# Designing a minibinder for a Sphingomonas oxygenase

An exposed β-strand edge offers backbone hydrogen bonds that water can satisfy just as well as a protein can. A binder has to replace that water while fitting the greasy and charged side chains nearby. This was the problem posed by the 2OG-Fe(II) oxygenase of Sphingomonas aerolata, at a site where a strand edge lay beside helices and loops. All structures and binding outcomes here were computer predictions, not measurements.

Target sequence: MCATLIALIDADRVPSPVVADDPRPAYRTSETCYLYAGPDAVTAVETRLDALTGLEPRYGEALQGQRYAVGQEFKPHHDFFDTGQLYWQDQVAVGGQRTWSAMTFLNEPEAGGRTNFPTADVIIAPKAGNLVIWNNMDDYGAPNPGSVHQGMPVEQGVKYVLTKWYRERPWGQ

Starting 64-residue binder: MRRVRVTDLSSSDSDSEESERITEILRELFPLGLEEAAASGSDSVEVYIIDSRGVRRYTLTLVD

Computed backbone of the complex, before any changes:
Amino acid sequence: MCATLIALIDADRVPSPVVADDPRPAYRTSETCYLYAGPDAVTAVETRLDALTGLEPRYGEALQGQRYAVGQEFKPHHDFFDTGQLYWQDQVAVGGQRTWSAMTFLNEPEAGGRTNFPTADVIIAPKAGNLVIWNNMDDYGAPNPGSVHQGMPVEQGVKYVLTKWYRERPWGQ
Amino acid sequence: MRRVRVTDLSSSDSDSEESERITEILRELFPLGLEEAAASGSDSVEVYIIDSRGVRRYTLTLVD
Repeated sequence: MCATLIALIDADRVPSPVVADDPRPAYRTSETCYLYAGPDAVTAVETRLDALTGLEPRYGEALQGQRYAVGQEFKPHHDFFDTGQLYWQDQVAVGGQRTWSAMTFLNEPEAGGRTNFPTADVIIAPKAGNLVIWNNMDDYGAPNPGSVHQGMPVEQGVKYVLTKWYRERPWGQ
Repeated sequence: MRRVRVTDLSSSDSDSEESERITEILRELFPLGLEEAAASGSDSVEVYIIDSRGVRRYTLTLVD
């Protein structure tokens, strides 16, 4: 299953988008692939993530695959949207706030590539089948500071991960 | 016939009903990549649940 998903990512991956005029173009240096439904491997992943989170499929964004080569990283961030930013209106239009995030690792790089949650005080090794889910919003709708995380630099080899985000309203609505 | 052993490494004060629910879900759903992890010399995979109440950690192992 993991090898199949890695092959899907490698077939259609593109550099992560670069924001024009952003002084921090190296903040996220991975490559991205959107994994739409159709392949059995994609369905198998989404079924597992939906069951573990308890969320209905219609609330999920498309499954996303990422590849990190040596030196690539994703610096500390949160997945939830800041509702005071200009981009928020676009997000309201397609499902609103991100409520839950899920990440699973498809392989282990030879060195580096851990996922660090500095506030929750957890470091997760990039090992095939390792899985983390986290809430971005607590039961009262407030941001969870424990959701801040980073993809630490890959030091040797390559890292492949899958990410799924769930919205407060059905995705695309 | 391969089975999955789920070990809850969370604090002993966790909600036992929620922990039993999570454990049953994990046991019934074959974890992504567990057979591949075992074949590469790893004997387990880890599942973390991070929420505003804390961190829950589970280890999944294939058993005969």

The binder's second strand paired with the target's Leu131, Ile133 and Asn135, while its first helix and the following loop lay against the target's helices. In each round, a script mutated the best binder so far, called the parent.

## The paired strand

Round 1 introduced Val47Phe, Tyr48Met and Ser52Lys. In the parent, Val47 touched the target's Leu131, Tyr48 covered its Val122, Ile124 and Val132, and Ser52 grazed the region around its Asp138. For this variant, the interface was predicted to bind about as well as before, so the parent stayed. Phe47 also reached target Leu52 and Ile133, and Lys52 formed a salt bridge with target Asp138, but Met48 gave up Val122. Gains and losses may have cancelled.

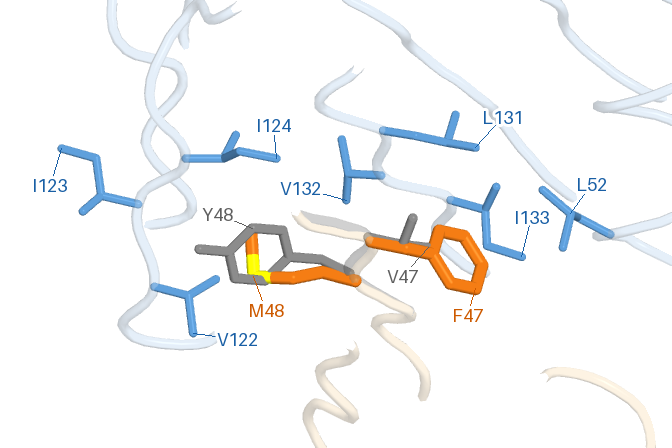
Tyr48Met and Val47Phe near target Leu52, Ile124, Leu131 and Val132, with old side chains in gray, new ones in orange and target residues in blue. Each close-up shows one of several predicted models, with close polar atoms joined by dashes; only those that persist from model to model count as bonds in the text.

Round 2 combined Val45Thr, Glu46Phe and Ile50Trp. Val45 had rested on the target's Gly129, Glu46 had bonded through its backbone to Asn130 and Leu131, and Ile50 had sat against Phe117, Val132 and Trp134. Taken together, the mutations appeared to disfavor binding in the model and were dropped. All three new residues kept the old partners, so the contacts did not explain the loss.

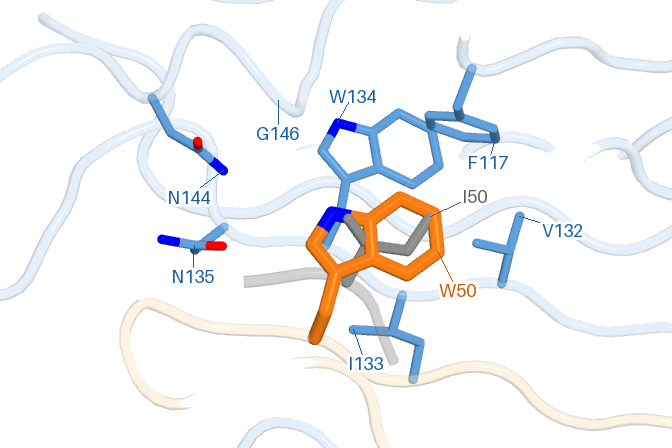
Ile50Trp beside target Phe117, Val132 and Trp134.

Round 3 examined Ile50Lys, Asp51Glu and Val55Pro. Besides Ile50's hydrophobic patch, this involved Asp51's contact with target Asn135 and Val55's with target Val122. Predicted binding was greatly diminished, and the variant was discarded. It could not be placed reliably on the target. Burying a lysine is costly, and proline removes a backbone NH from a strand, so either could have contributed.

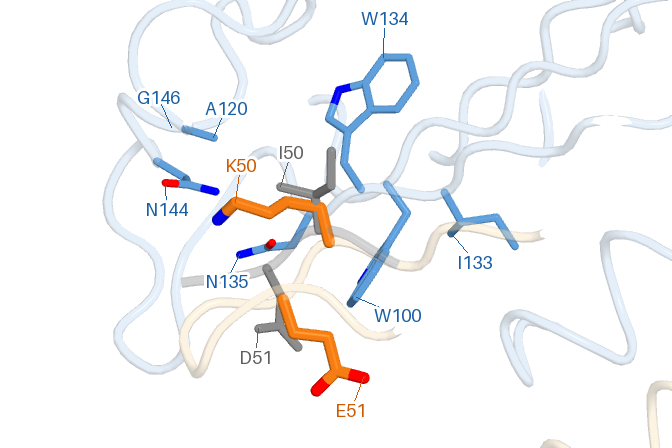
Ile50Lys and Asp51Glu near target Trp100, Trp134 and Asn135.

## The loop facing the target's helices

Round 4 made Leu29Ile, Phe30Asp, Leu32Met and Asp51Asn. Leu29 had leaned on the target's Arg48, to which Phe30's backbone was hydrogen-bonded. Leu32 had touched target Met1 and Val45, and Asp51 target Asn135. The set was expected to leave binding much as it was, and was not kept. Ile29 added target Leu52, but Asp30 made no lasting contact, Met32 retained only Met1, and Asn51 merely brushed the surface. The bond from position 30 therefore seemed dispensable in this setting.

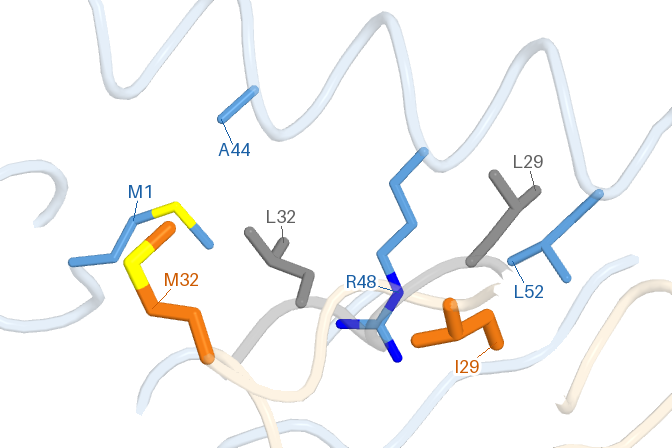
Leu32Met and Leu29Ile near target Met1, Arg48 and Leu52, with the old binder overlaid on the new pose.

Round 5 brought Leu32Gln, Ser42Asp, Ser44Trp and Asp51Gln. Leu32 and Asp51 started with those same contacts, and both serines were hydrogen-bonded to the target's Lys127, Ser44 through its backbone. With these mutations, the binder was predicted to bind about equally well, and the parent stood. Gln32 traded its nonpolar contacts for a hydrogen bond to target Arg48. Asp42 formed a salt bridge with Lys127, Trp44 kept the backbone bond, and Gln51 added target Trp100. The polar gains may only have offset the lost packing.

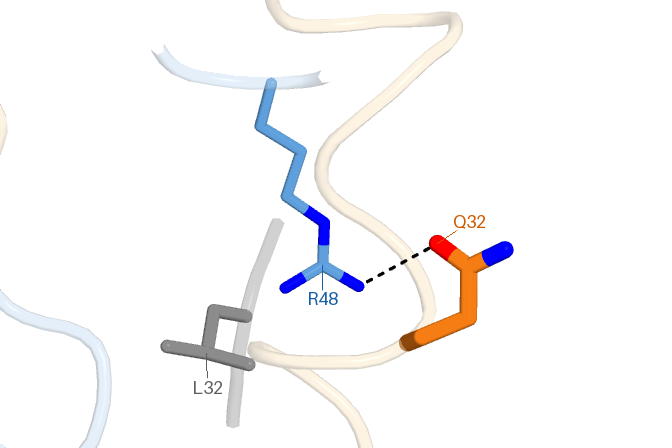
Leu32Gln beside target Arg48, with the old binder overlaid on the new pose.

Round 6 tested Leu29Phe alone, replacing the leucine that lay against target Arg48. Computed binding resembled that of the parent, which was retained. The ring spread across target Thr47, Arg48 and Ala51, showing that there was room for it, although touching more residues brought no clear benefit.

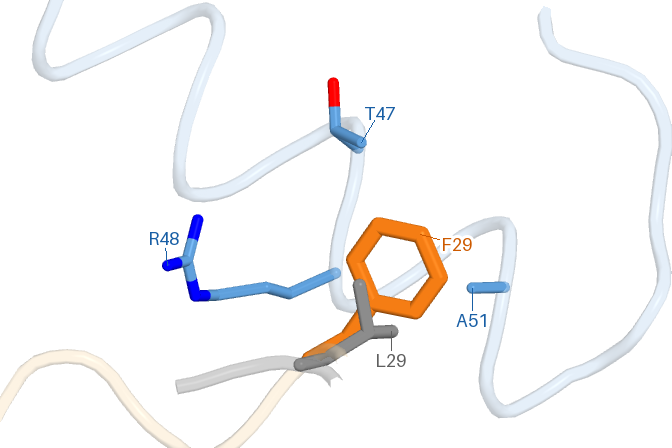
Leu29Phe against target Thr47, Arg48 and Ala51.

Round 7 tested Leu32Ile, at the residue touching the target's Met1 and Val45. For this variant, the interface was predicted to bind better, and it became the parent. Ile32 kept both partners and added target Cys2, Ala44 and Arg48. Nearby, binder Leu29 reached target Thr47, and Pro31 met target Gly129. Leucine and isoleucine are isomers, so the likely cause was shape: branching nearer the backbone seemed to suit the space between the target's helices.

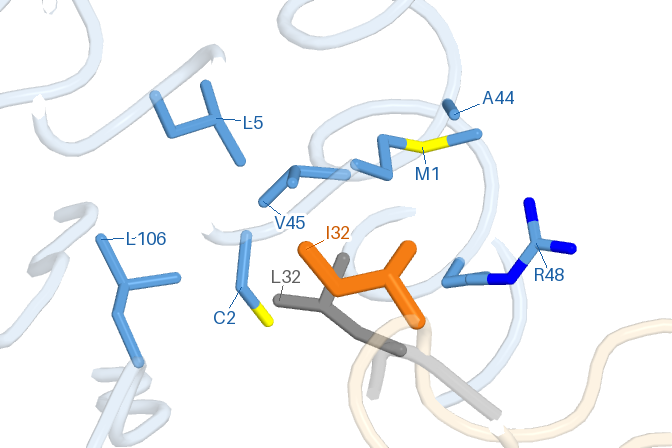
Leu32Ile among target Met1, Cys2, Ala44, Val45 and Arg48.

Round 8 combined Leu29Tyr, Ala37Arg and Asp51Thr. Leu29 had been touching target Thr47 and Arg48, Ala37 had only skimmed Lys127 and Ala128, and Asp51 had rested on Asn135. Together, the mutations appeared to favor binding in the model, and all were carried forward. Tyr29 added target Ala51, and Thr51 added Trp100. Arg37, on the binder's second helix, lay along target Lys127 and Ala128 and hydrogen-bonded to Asn130 and the Ala128 backbone. Binder Arg53 gained a salt bridge with target Asp139, while Ser42 and Ser44 let go of Lys127. Arginine's new bonds plausibly outweighed repulsion from that lysine, but this round could not apportion credit.

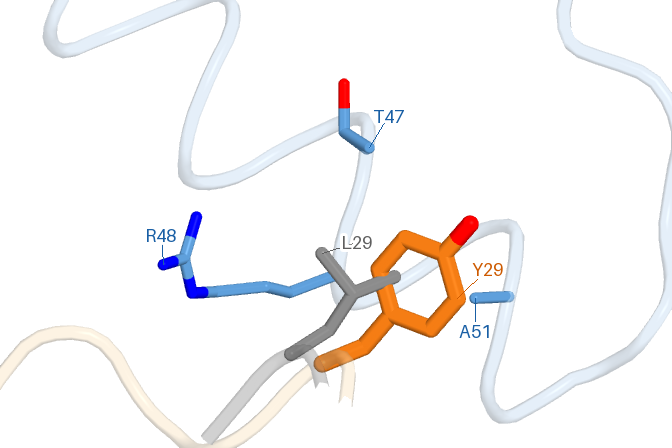
Leu29Tyr against target Thr47, Arg48 and Ala51.

## Side chains along the strand

Round 9 examined Glu46Ser, at a residue whose backbone bonded to target Asn130 and Leu131. Predicted binding was essentially unaffected, and the parent stayed. Serine made the same bonds, probably because main-chain pairing asked little of this side chain.

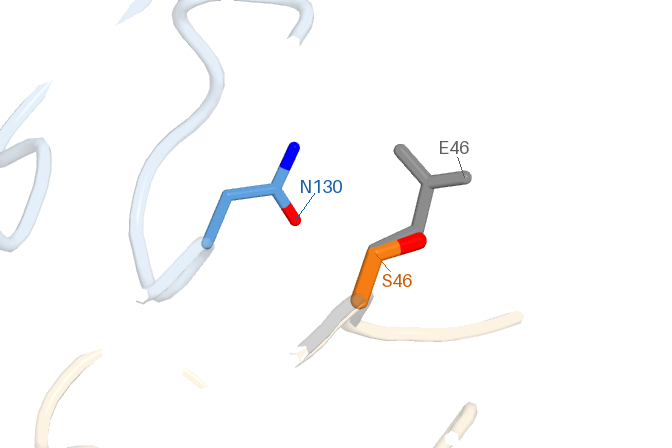
Glu46Ser beside target Asn130.

Round 10 made Val45Phe, where the binder's valine rested on target Gly129. The mutation was expected to weaken binding and was rejected. Phe45 still touched Gly129, and a few contacts appeared elsewhere, but binder Arg37 no longer lay against target Lys127. Glycine presents little more than backbone, so the ring may have found no pocket and disturbed its neighbors.

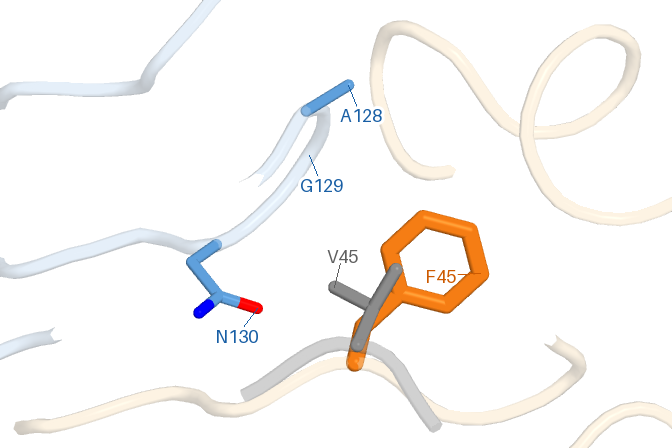
Val45Phe near target Ala128, Gly129 and Asn130.

Round 11 introduced Phe30Tyr, Glu46Ala and Ser52Leu. All three old residues made backbone hydrogen bonds to the target: Phe30 to Arg48, Glu46 to Asn130 and Leu131, and Ser52 to Asn135. So mutated, the binder was predicted to bind about equally well, leaving the parent in place. Tyr30 and Ala46 preserved their bonds. Leu52 exchanged its bond for contact with target Asp138 and Asn144, and binder Arg53 lost its salt bridge, suggesting that this edge of the interface was forgiving.

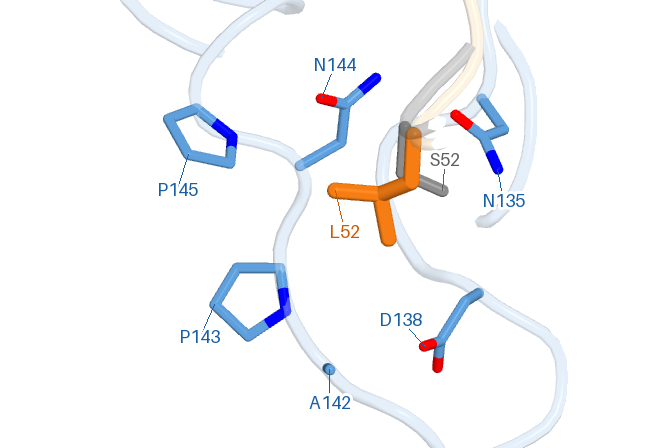
Ser52Leu near target Asn135, Asp138 and Asn144.

## The loop, second helix and strand together

Round 12 made Ile32Trp, Gly33Tyr and Glu36Lys. Ile32 had nestled between the target's helices, Gly33 had lightly brushed Cys2, Ala128 and Gly129, and Glu36 had touched Cys2. Computed binding trailed the parent's by a wide margin, and the set was dropped. Trp32 lost target Cys2 and Val45, and Lys36 found no stable partner, although Tyr33 touched Gly129 and hydrogen-bonded to target Thr104. Two bulky rings side by side may have prevented the loop from seating.

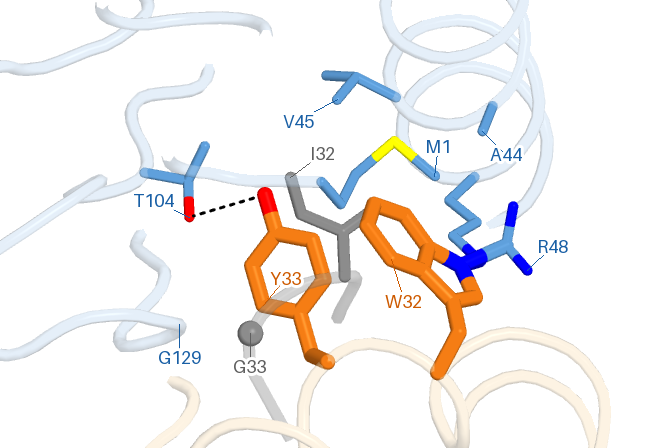
Ile32Trp and Gly33Tyr near target Met1, Arg48, Thr104 and Gly129, with the old binder overlaid on the new pose.

Round 13 combined Pro31Lys, Gly33His, Arg37Tyr and Ile50Tyr. Pro31 had covered target Gly129 and Leu131, with Gly33 just reaching the surface. Arg37 had bonded to target Ala128 and Asn130, and Ile50 had contacted Phe117, Val122, Val132 and Trp134. For this variant, the interface was predicted to bind far worse, so the parent remained. The binder shifted position. His33 touched target Cys2 and Gly129, but Lys31 and Tyr37 held no steady contacts. Tyr50 gained target Ala120 while losing Phe117, Val122 and the backbone pairing with Asn135. The damage was too widespread to assign to one mutation.

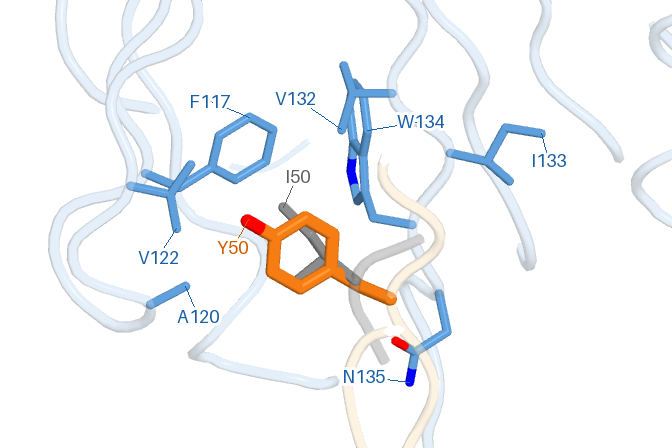
Ile50Tyr among target Phe117, Ala120, Val132 and Trp134.

Round 14 brought Pro31Val, Arg37Trp, Val45Ser and Val55Trp. Pro31 and Val45 had shared target Gly129, Arg37 had gripped Ala128 and Asn130, and Val55 had touched Val122. As a group, the mutations appeared to disfavor binding strongly in the model and were discarded. Ser45 and Trp55 kept their partners, but Val31 and Trp37 hardly reached the target. Binder Ser42 and Ser44 regained their bonds to target Lys127, apparently too little to replace the proline's packing and the arginine's bonds.

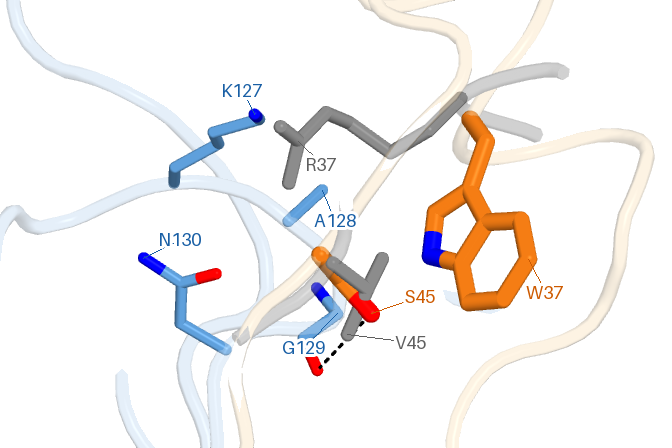
Arg37Trp and Val45Ser near target Lys127, Ala128, Gly129 and Asn130.

Round 15 examined Leu26Gln, Phe30Val, Tyr48Phe and Ile50Val. Leu26 had lain against target Leu52, Phe30 had bonded to Arg48, and Tyr48 and Ile50 had covered the hydrophobic surface around Val122 and Val132. Predicted binding was sharply diminished, and the variant was not kept. Phe48 preserved tyrosine's contacts, and Val30 touched Arg48 without the bond. Gln26 nearly lost Leu52, and Val50 kept its backbone pairing but only Phe117 among its side-chain partners. Lost hydrophobic burial was a likely cause.

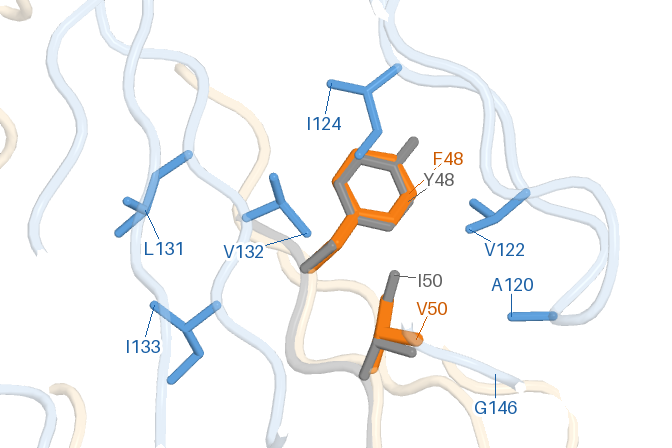
Ile50Val and Tyr48Phe near target Val122, Ile124 and Val132.

## The polar rim

Round 16 made Glu24Arg, Ser42Asp, Ser44Thr and Val55Thr. Glu24 and Ser42 had no persistent target contacts, Ser44 grazed target Asn130, and Val55 touched Val122. The set was expected to improve binding and became the new parent. Asp42 formed a salt bridge with target Lys127, despite nearby Glu108. Arg24 stayed off the target, both threonines kept their predecessors' contacts, and binder Glu36 lost target Cys2. The salt bridge was a plausible contributor, though it was not isolated and had also formed in round 5 without a net gain.

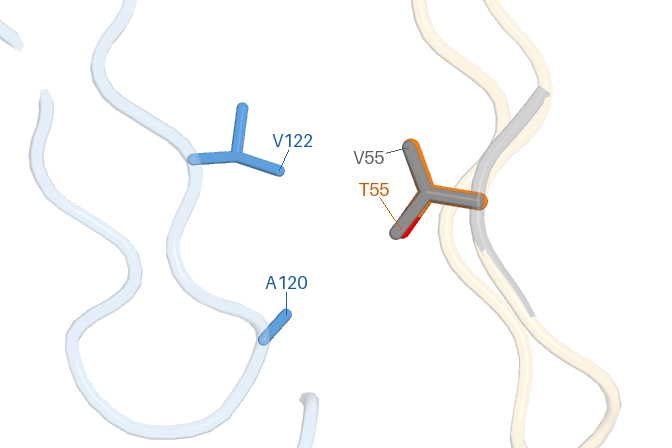
Val55Thr near target Ala120 and Val122.

Round 17 tested Arg37Ala, removing the side chain that lay along target Lys127 and bonded to Ala128 and Asn130. With this reversion, the binder was predicted to bind worse, so arginine stayed. Ala37 made only glancing contact, and new bonds from binder Glu36 to target Cys2 and from Thr44 to Lys127 did not compensate. This isolated a contribution from Arg37, probably through its reach and hydrogen bonding, which fitted the losses seen with the sets containing tyrosine or tryptophan there.

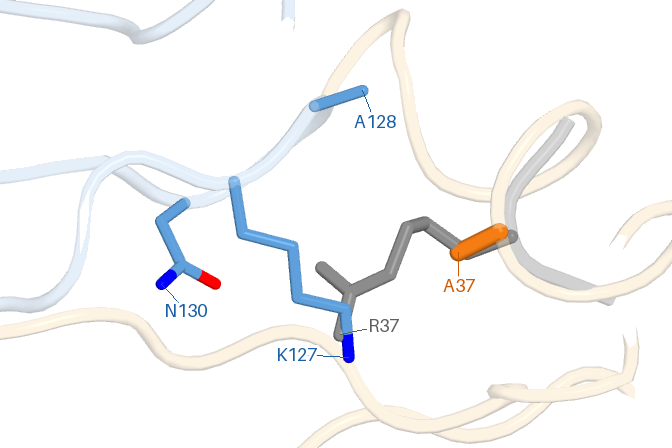
Arg37Ala near target Lys127, Ala128 and Asn130.

Round 18 tested Ser52Ala, at a residue that touched target Asn144 and bonded through its backbone to Asn135. Computed binding resembled that of the parent, which was kept. Ala52 preserved both interactions and added target Asp138, so the hydroxyl appeared unnecessary.

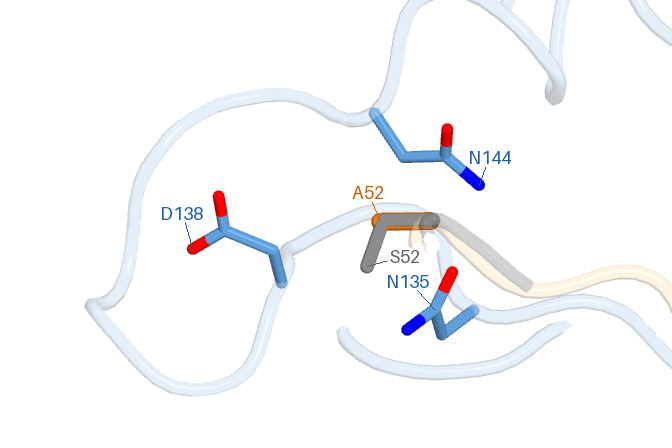
Ser52Ala near target Asn135, Asp138 and Asn144.

## What this target asked of a binder

The best design was the round 16 variant, which had a confidently modelled interface and was predicted to bind far better than the start. It carried Glu24Arg, Leu29Tyr, Leu32Ile, Ala37Arg, Ser42Asp, Ser44Thr, Asp51Thr and Val55Thr.

Its sequence: MRRVRVTDLSSSDSDSEESERITRILREYFPIGLEERAASGDDTVEVYIITSRGTRRYTLTLVD

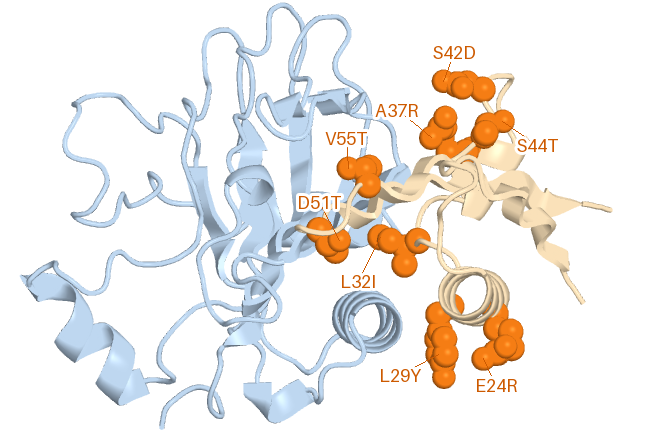
The final complex, with the target in pale blue, the binder in pale orange and side chains that differ from the start as orange spheres.

The predictions favored a strand paired with target Leu131, Ile133 and Asn135, carrying an aromatic residue at binder position 48 and isoleucine at 50 over the neighboring hydrophobic patch. Every variant that replaced Ile50 fared worse, though each carried other mutations. The clearest single-residue preferences were for isoleucine at 32 between the target's helices, arginine at 37 reaching target Ala128 and Asn130, and valine over phenylalanine at 45 against target Gly129.

Evidence from combined mutations more tentatively favored keeping binder Leu26 and Pro31, and placing an aspartate at 42 opposite target Lys127. Position 29 accepted aliphatic and aromatic residues, 46 accepted small ones, and 52 tolerated every replacement tried. The predictions argued against crowding positions 32 and 33 with rings, losing the arginine at 37, and putting a charged, bulkier or shorter side chain at 50.